Substitutions in a nanobody directed at a (2Fe-2S) ferredoxin domain-containing protein

The starting design was a nanobody (VHH) that lay against its target with all three CDR loops and one face of its framework. The target was a (2Fe-2S) ferredoxin domain-containing protein from Alphaproteobacteria, possibly a single domain of it.

Target sequence: MHKPIKSVPTPAVGLVAICGKCGKKLGGGFGPGGGTSLGKALAAALRLPKPKRARLRIVETKCLKLCPKGAVAVVGSANPGQILVVPAGTPVAAVIRRLELAHDIAAPLAQPG

Starting nanobody: EVQLVESGGGLVQPGGSLTLSCAASGFTVSTYLMAWYRQAPGKKRELVAGITAQGDSFYMDSVKGRFTISRDNAKNSVYLQMNSLRAEDTAVYYCAAFDYSSSLGPSYWGQGTLVTVSS

All structures were modeled, so every effect on binding is a prediction and not a measurement. Residues are numbered sequentially along each chain, without an antibody numbering scheme.

In the starting model, CDR1 touched target Arg47 and Ile96, while CDR2 rested on the helical residues Ala45, Ala93, Ile96 and Arg97. CDR3 reached a largely nonpolar patch that included target Val13, Leu46, Leu48 and Leu56. In the framework, Arg45 and Asp61 formed salt bridges with target Asp104 and Arg97, respectively. Each trial was built on, and compared with, the best design up to that point, called the parent sequence.

Trial 1. Phe58Val + Phe98Met replaced two aromatic residues of the binder. Phe58 in CDR2 had rested against target Ala93, Ile96, Arg97 and Ala102, and Phe98 in CDR3 against Ala102. The pair was predicted to be strongly deleterious. No reliable binding pose emerged. Valine may have been too small to cover the surface under Phe58, but the two effects could not be separated.

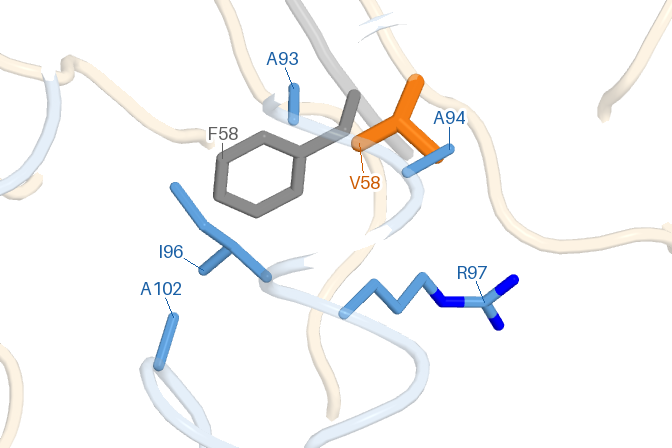
Phe58Val beside target Ala93, Ile96, Arg97 and Ala102, with the old side chain in gray, the new one in orange and target residues in blue. Dashes in these pictures mark polar contacts in a single prediction; the discussion ignores those that don't recur across predictions.

Trial 2. Tyr32Glu + Tyr100Asp exchanged two tyrosines for acids. Tyr32 in CDR1 had touched target Arg47. Tyr100 in CDR3 had lain against target Leu46 and Leu48, hydrogen-bonded to the Leu101 backbone, and paired its main chain with that of Arg55. The variant ranked far lower and could not be placed with confidence. A charge beside the leucines was a plausible cost, although Glu32 may also have contributed.

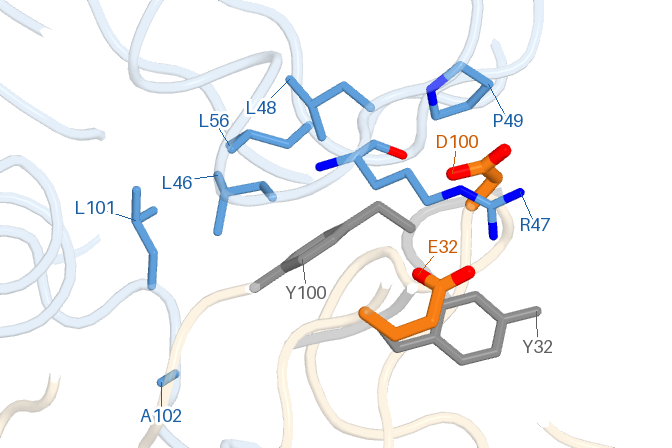
Tyr32Glu + Tyr100Asp laid onto the parent pose, near target Leu46, Arg47, Leu48 and Leu101.

Trial 3. Gln54Val altered a CDR2 residue that had contacted target Ala45. The substitution was computed to be favorable. Val54 touched both target Ala44 and Ala45, and binder Ala53 gained a main-chain hydrogen bond with Ala45, while binder Tyr59 lost its backbone bond to target Arg97. A compact nonpolar side chain probably suited these helical alanines better than a flexible amide. Val54 entered the parent sequence.

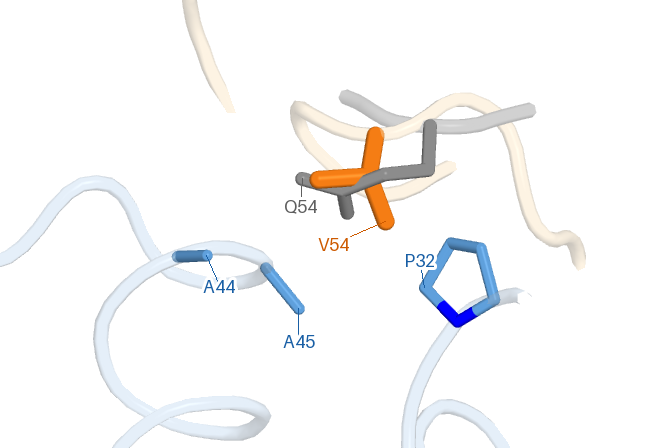
Gln54Val with target Pro32, Ala44 and Ala45.

Trial 4. Tyr100Val shortened the CDR3 residue that now met target Leu46, Leu48 and Leu56 and bonded to the backbones of Arg55 and Leu101. A strongly deleterious effect was predicted. The model gave no dependable pose, suggesting that a small nonpolar group could not stand in for tyrosine's ring and hydroxyl.

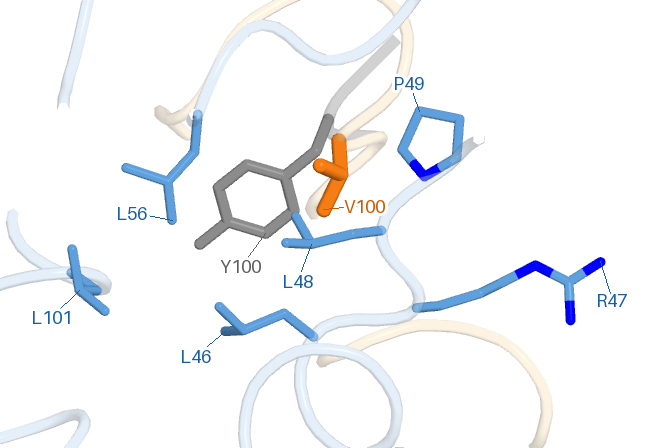
Tyr100Val laid onto the parent pose, among target Leu46, Leu48, Leu56 and Leu101.

Trial 5. Phe98Leu + Leu104Ile changed two hydrophobic CDR3 residues. Phe98 had touched target Ala102, and Leu104 had touched target Val13, Gly14, Leu56 and Ile105. This design ranked higher. Leu98 kept the Ala102 contact, and Ile104 traded Ile105 for Arg55. Binder Leu47 and Met60 reached target His103, while Ala53 replaced Thr31 and Tyr32 against target Arg47. A better nonpolar fit was a likely reason, though neither substitution could be credited alone. Both joined Val54 in the parent sequence.

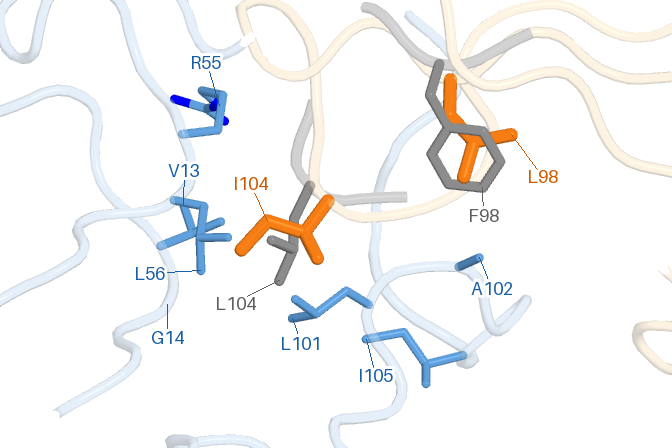
Phe98Leu + Leu104Ile with target Val13, Gly14, Arg55, Leu56, Ala102 and Ile105.

Trial 6. Ile104Thr put a smaller, polar residue where isoleucine had met target Val13, Gly14, Arg55 and Leu56. It was computed to be highly unfavorable. Thr104 held no stable contact, and the binder shifted. Despite new contacts through Tyr100 and Ser102, framework Tyr37 and Arg45 let go of target Asp104. The isoleucine had apparently helped hold the whole nanobody in position.

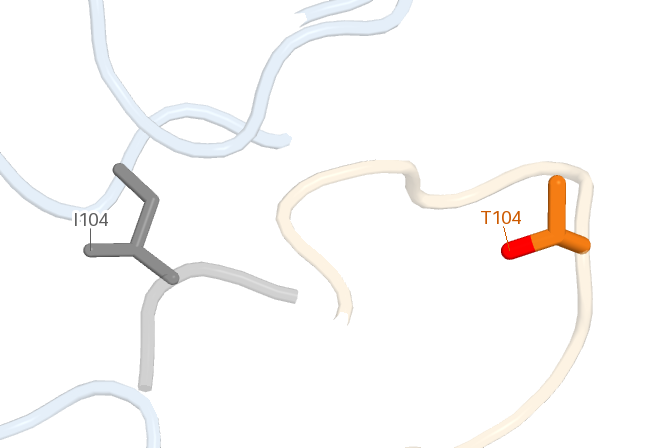
Ile104Thr with the parent binder laid onto the new pose and no target residue near enough to draw.

Trial 7. Ser102Asn changed a CDR3 residue whose backbone had hydrogen-bonded to target Arg55. The substitution was predicted to be neutral. Asn102 made the same bond, which presumably depended little on the side chain. The parent sequence kept serine.

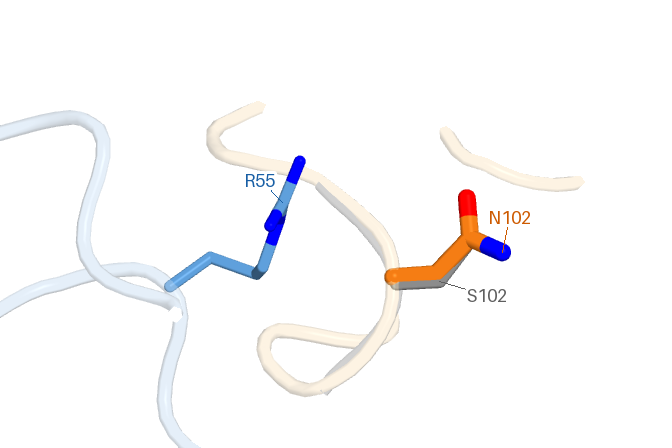
Ser102Asn next to target Arg55.

Trial 8. Thr52Ile enlarged a CDR2 residue that had sat against target Ala45 and Ala93. The variant ranked lower. Ile52 retained only Ala93, and the pose moved. CDR1 regained contact with target Arg47, but binder Ala53 lost its bond to target Ala45, and the salt bridge to target Asp104 broke. The site may have been too tight for isoleucine.

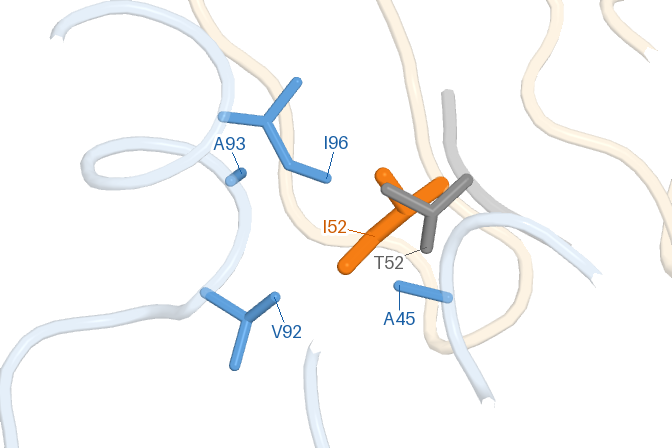
Thr52Ile with target Ala45, Val92, Ala93 and Ile96.

Trial 9. Ala53Pro + Ser102Arg spanned CDR2 and CDR3. Ala53 had touched target Arg47 and bonded through its backbone to Ala45 and Arg47, while the Ser102 backbone had bonded to target Arg55. The ranking was essentially unchanged. Arg102 preserved its bond. Pro53, which has no amide hydrogen, still touched Arg47 but made neither bond, and binder Thr52 and Val54 came off the target's Ala44 and Ala45 patch. The contacts did not explain why these losses carried no net cost. Neither substitution was kept.

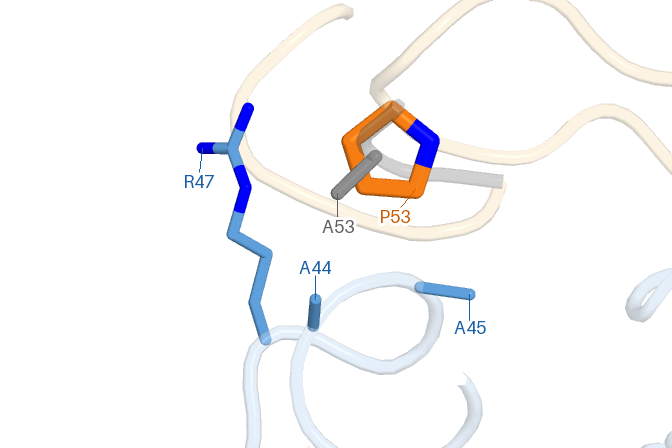
Ala53Pro with target Ala44, Ala45 and Arg47.

Trial 10. Tyr100Leu placed an aliphatic residue where tyrosine had contacted target Leu46 and Leu48 and bonded to Arg55 and Leu101. The computed effect was strongly unfavorable. Leu100 retained both leucine contacts and the main-chain bond to Arg55, but lacked the bond to the Leu101 backbone. This pointed to the hydroxyl, and perhaps the ring that positioned it, as important.

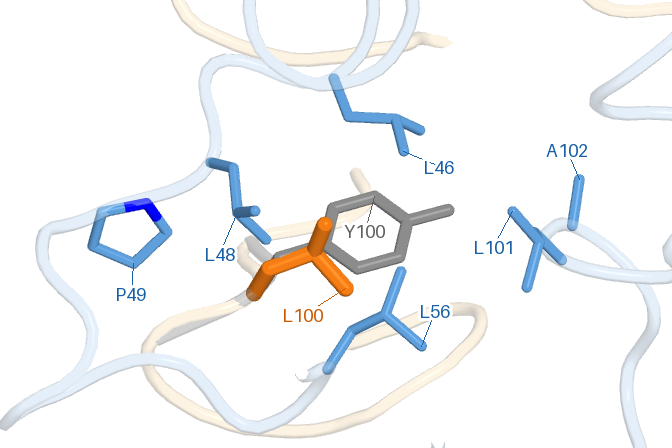
Tyr100Leu among target Leu46, Leu48, Leu56 and Leu101.

Trial 11. Ile104Ser trimmed the CDR3 side chain that had covered target Val13, Gly14, Arg55 and Leu56. It was predicted to be deleterious. Ser104 found no lasting partner, the pose shifted, and binder Tyr37 and Arg45 again lost target Asp104. As with threonine, missing hydrophobic bulk was the likely cause, though the contacts left it unclear why serine cost less.

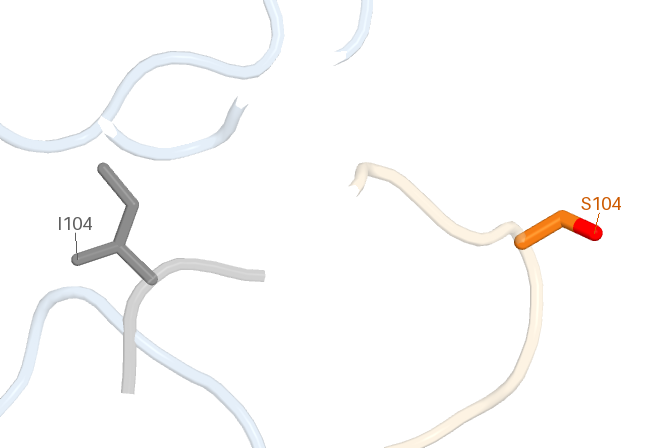
Ile104Ser with the parent binder laid onto the new pose and no target residue within drawing range.

Trial 12. Ala53Leu + Tyr100Leu introduced two leucines. Ala53 had engaged target Ala45 and Arg47, and Tyr100 had engaged target Leu46, Leu48, Arg55 and Leu101. The combination ranked far lower than the parent sequence, and its pose was too uncertain to interpret. Tyr100Leu had been very costly by itself, so the effect of Leu53 remained unknown, beyond its failure to compensate.

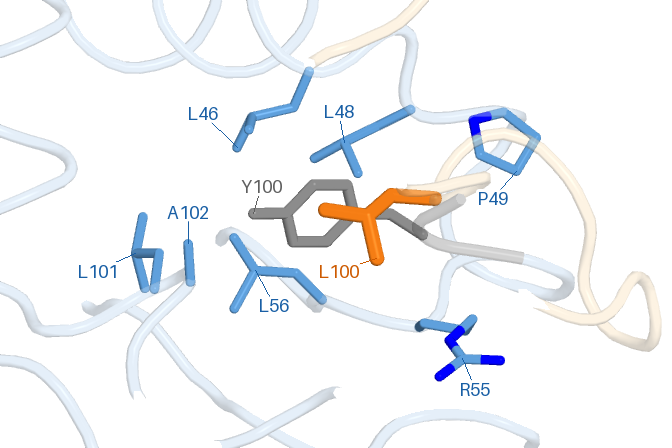
Tyr100Leu with target Leu46, Leu48, Arg55 and Leu101.

Trial 13. Ala53Pro + Val54Gln changed adjacent CDR2 residues and restored the original glutamine. Ala53 had bonded to target Ala45 and Arg47, and Val54 had rested on Ala44 and Ala45. Together they were computed to be unfavorable. Both new residues touched only Ala45, and position 53 lost its hydrogen bonds, although binder Thr31 gained one to Arg47. Giving up valine was a plausible cause, given trials 3 and 9, but proline could have shared in it.

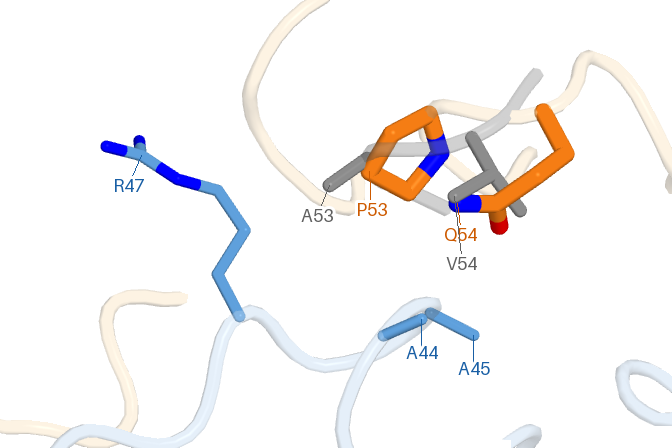
Ala53Pro + Val54Gln beside target Ala44, Ala45 and Arg47.

Trial 14. Tyr100Trp + Pro106Phe added bulk to CDR3. Tyr100 had occupied the site at target Leu46, Leu48, Arg55 and Leu101, and Pro106 had leaned on target Asp104. The prediction was strongly deleterious. Trp100 kept both hydrogen bonds and spread onto target Val13 and Leu56 while leaving Leu48, and Phe106 met target Leu109. The binder shifted and lost its salt bridge to Asp104. Either larger ring, or the loss of proline's rigidity, may have displaced it.

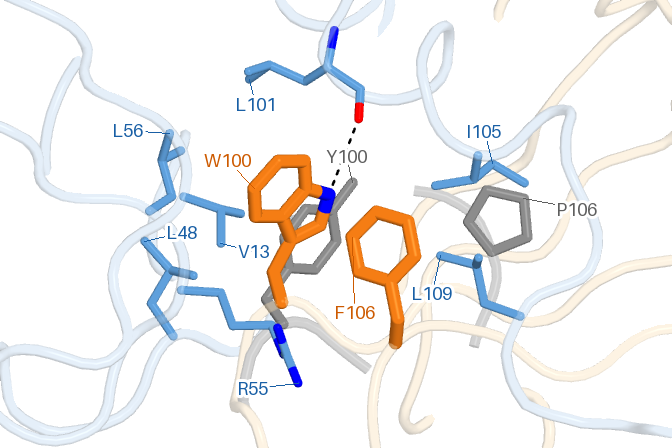
Tyr100Trp + Pro106Phe with target Val13, Leu48, Arg55, Leu56, Leu101 and Leu109.

Trial 15. Ser57Val + Ile104Glu altered a CDR2 serine that had only grazed target Ala93 and the isoleucine that had lain on target Val13, Gly14, Arg55 and Leu56. This variant ranked much lower. Val57 stayed marginal, Glu104 made no persistent contact, and the shifted pose again lacked the salt bridge to target Asp104. A carboxylate probably suited the nonpolar patch poorly, even with Arg55 nearby, though it was not tested alone.

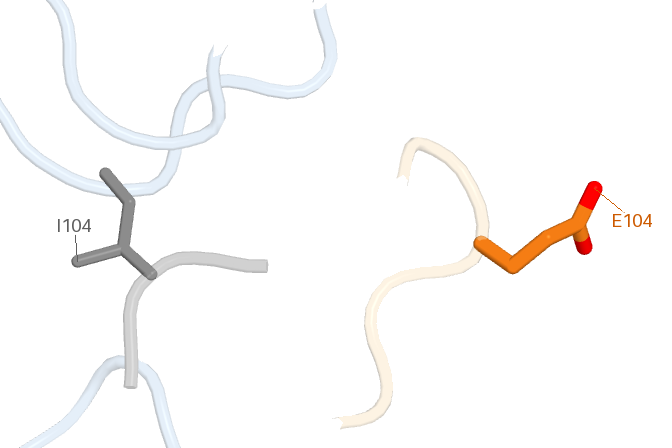
Ile104Glu with the parent binder laid onto the new pose and no target residue close enough to show.

Trial 16. Ser30Tyr + Phe58Tyr introduced tyrosines into CDR1 and CDR2. Ser30 had just brushed target Arg47, whereas Phe58 had sat against target Ala93, Ile96, Arg97 and Ala102. The pair was computed to be highly unfavorable, and no trustworthy pose was found. The Phe58 site may have had no room or partner for a hydroxyl, but an effect of the bulkier Tyr30 could not be excluded.

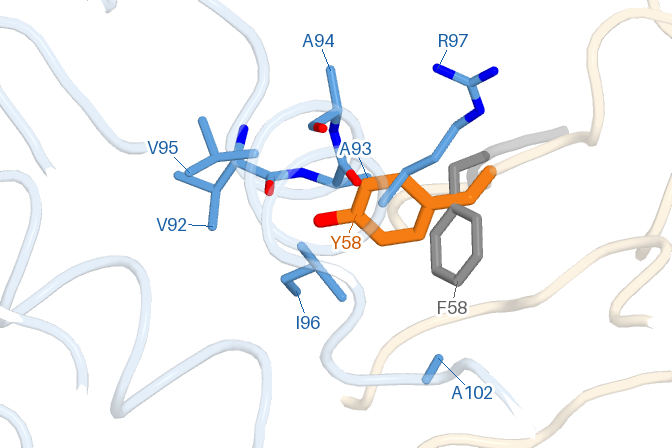
Phe58Tyr laid onto the parent pose, near target Ala93, Ile96, Arg97 and Ala102.

Trial 17. Ser102Ala removed the hydroxyl from the CDR3 residue whose main chain had bonded to target Arg55. The predicted effect was neutral. Ala102 maintained the bond, as asparagine and arginine had, consistent with a role played mainly by the backbone. The parent sequence stayed as it was.

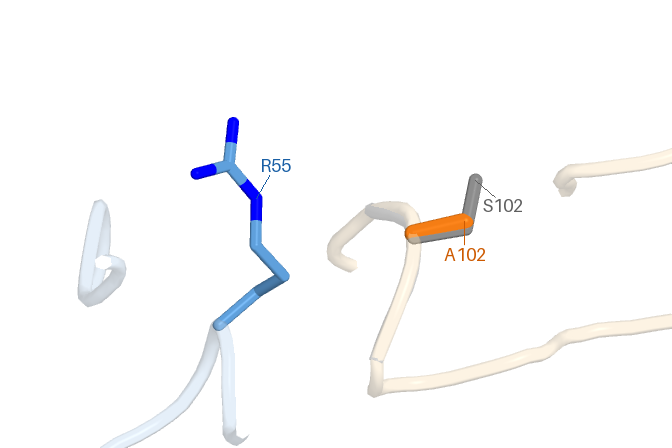
Ser102Ala next to target Arg55.

The best design overall was the parent sequence established in trial 5. It carried Gln54Val + Phe98Leu + Leu104Ile, ranked far higher than the starting design, and had a confidently predicted interface.

Final nanobody: EVQLVESGGGLVQPGGSLTLSCAASGFTVSTYLMAWYRQAPGKKRELVAGITAVGDSFYMDSVKGRFTISRDNAKNSVYLQMNSLRAEDTAVYYCAALDYSSSIGPSYWGQGTLVTVSS

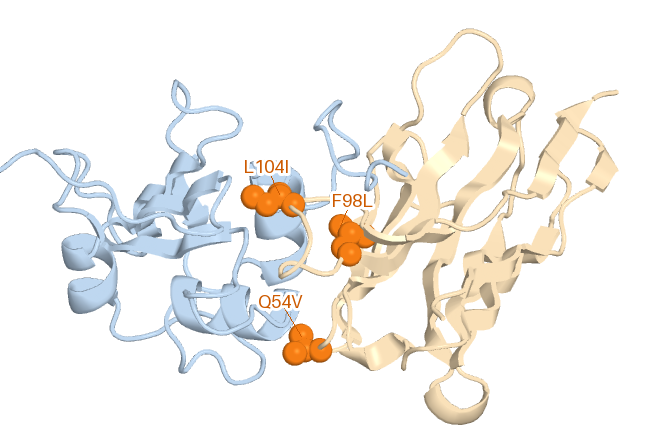
The final complex, with the target in pale blue, the binder in pale orange and the Val54, Leu98 and Ile104 side chains as orange spheres.

For this target, the predictions favored closely fitted nonpolar side chains supported by hydrogen bonds involving the backbone. In CDR3, they favored tyrosine at 100, which both covered target Leu46 and Leu48 and bonded to the Leu101 backbone. They also favored isoleucine at 104, over target Val13, Gly14, Arg55 and Leu56, in combination with leucine at 98. Position 102 tolerated varied side chains. In CDR2, the preferred set was threonine at 52, valine at 54 against the helical alanines and, on the evidence of paired substitutions only, phenylalanine at 58.

The predictions argued against replacing Tyr100, putting small polar or acidic residues at 104, and adding bulk at 52 or at 100 and 106 together. Every variant with a shifted pose ranked lower and lost the salt bridge from framework Arg45 to target Asp104, so the favored loops were those that fitted their own patches while leaving the framework seated.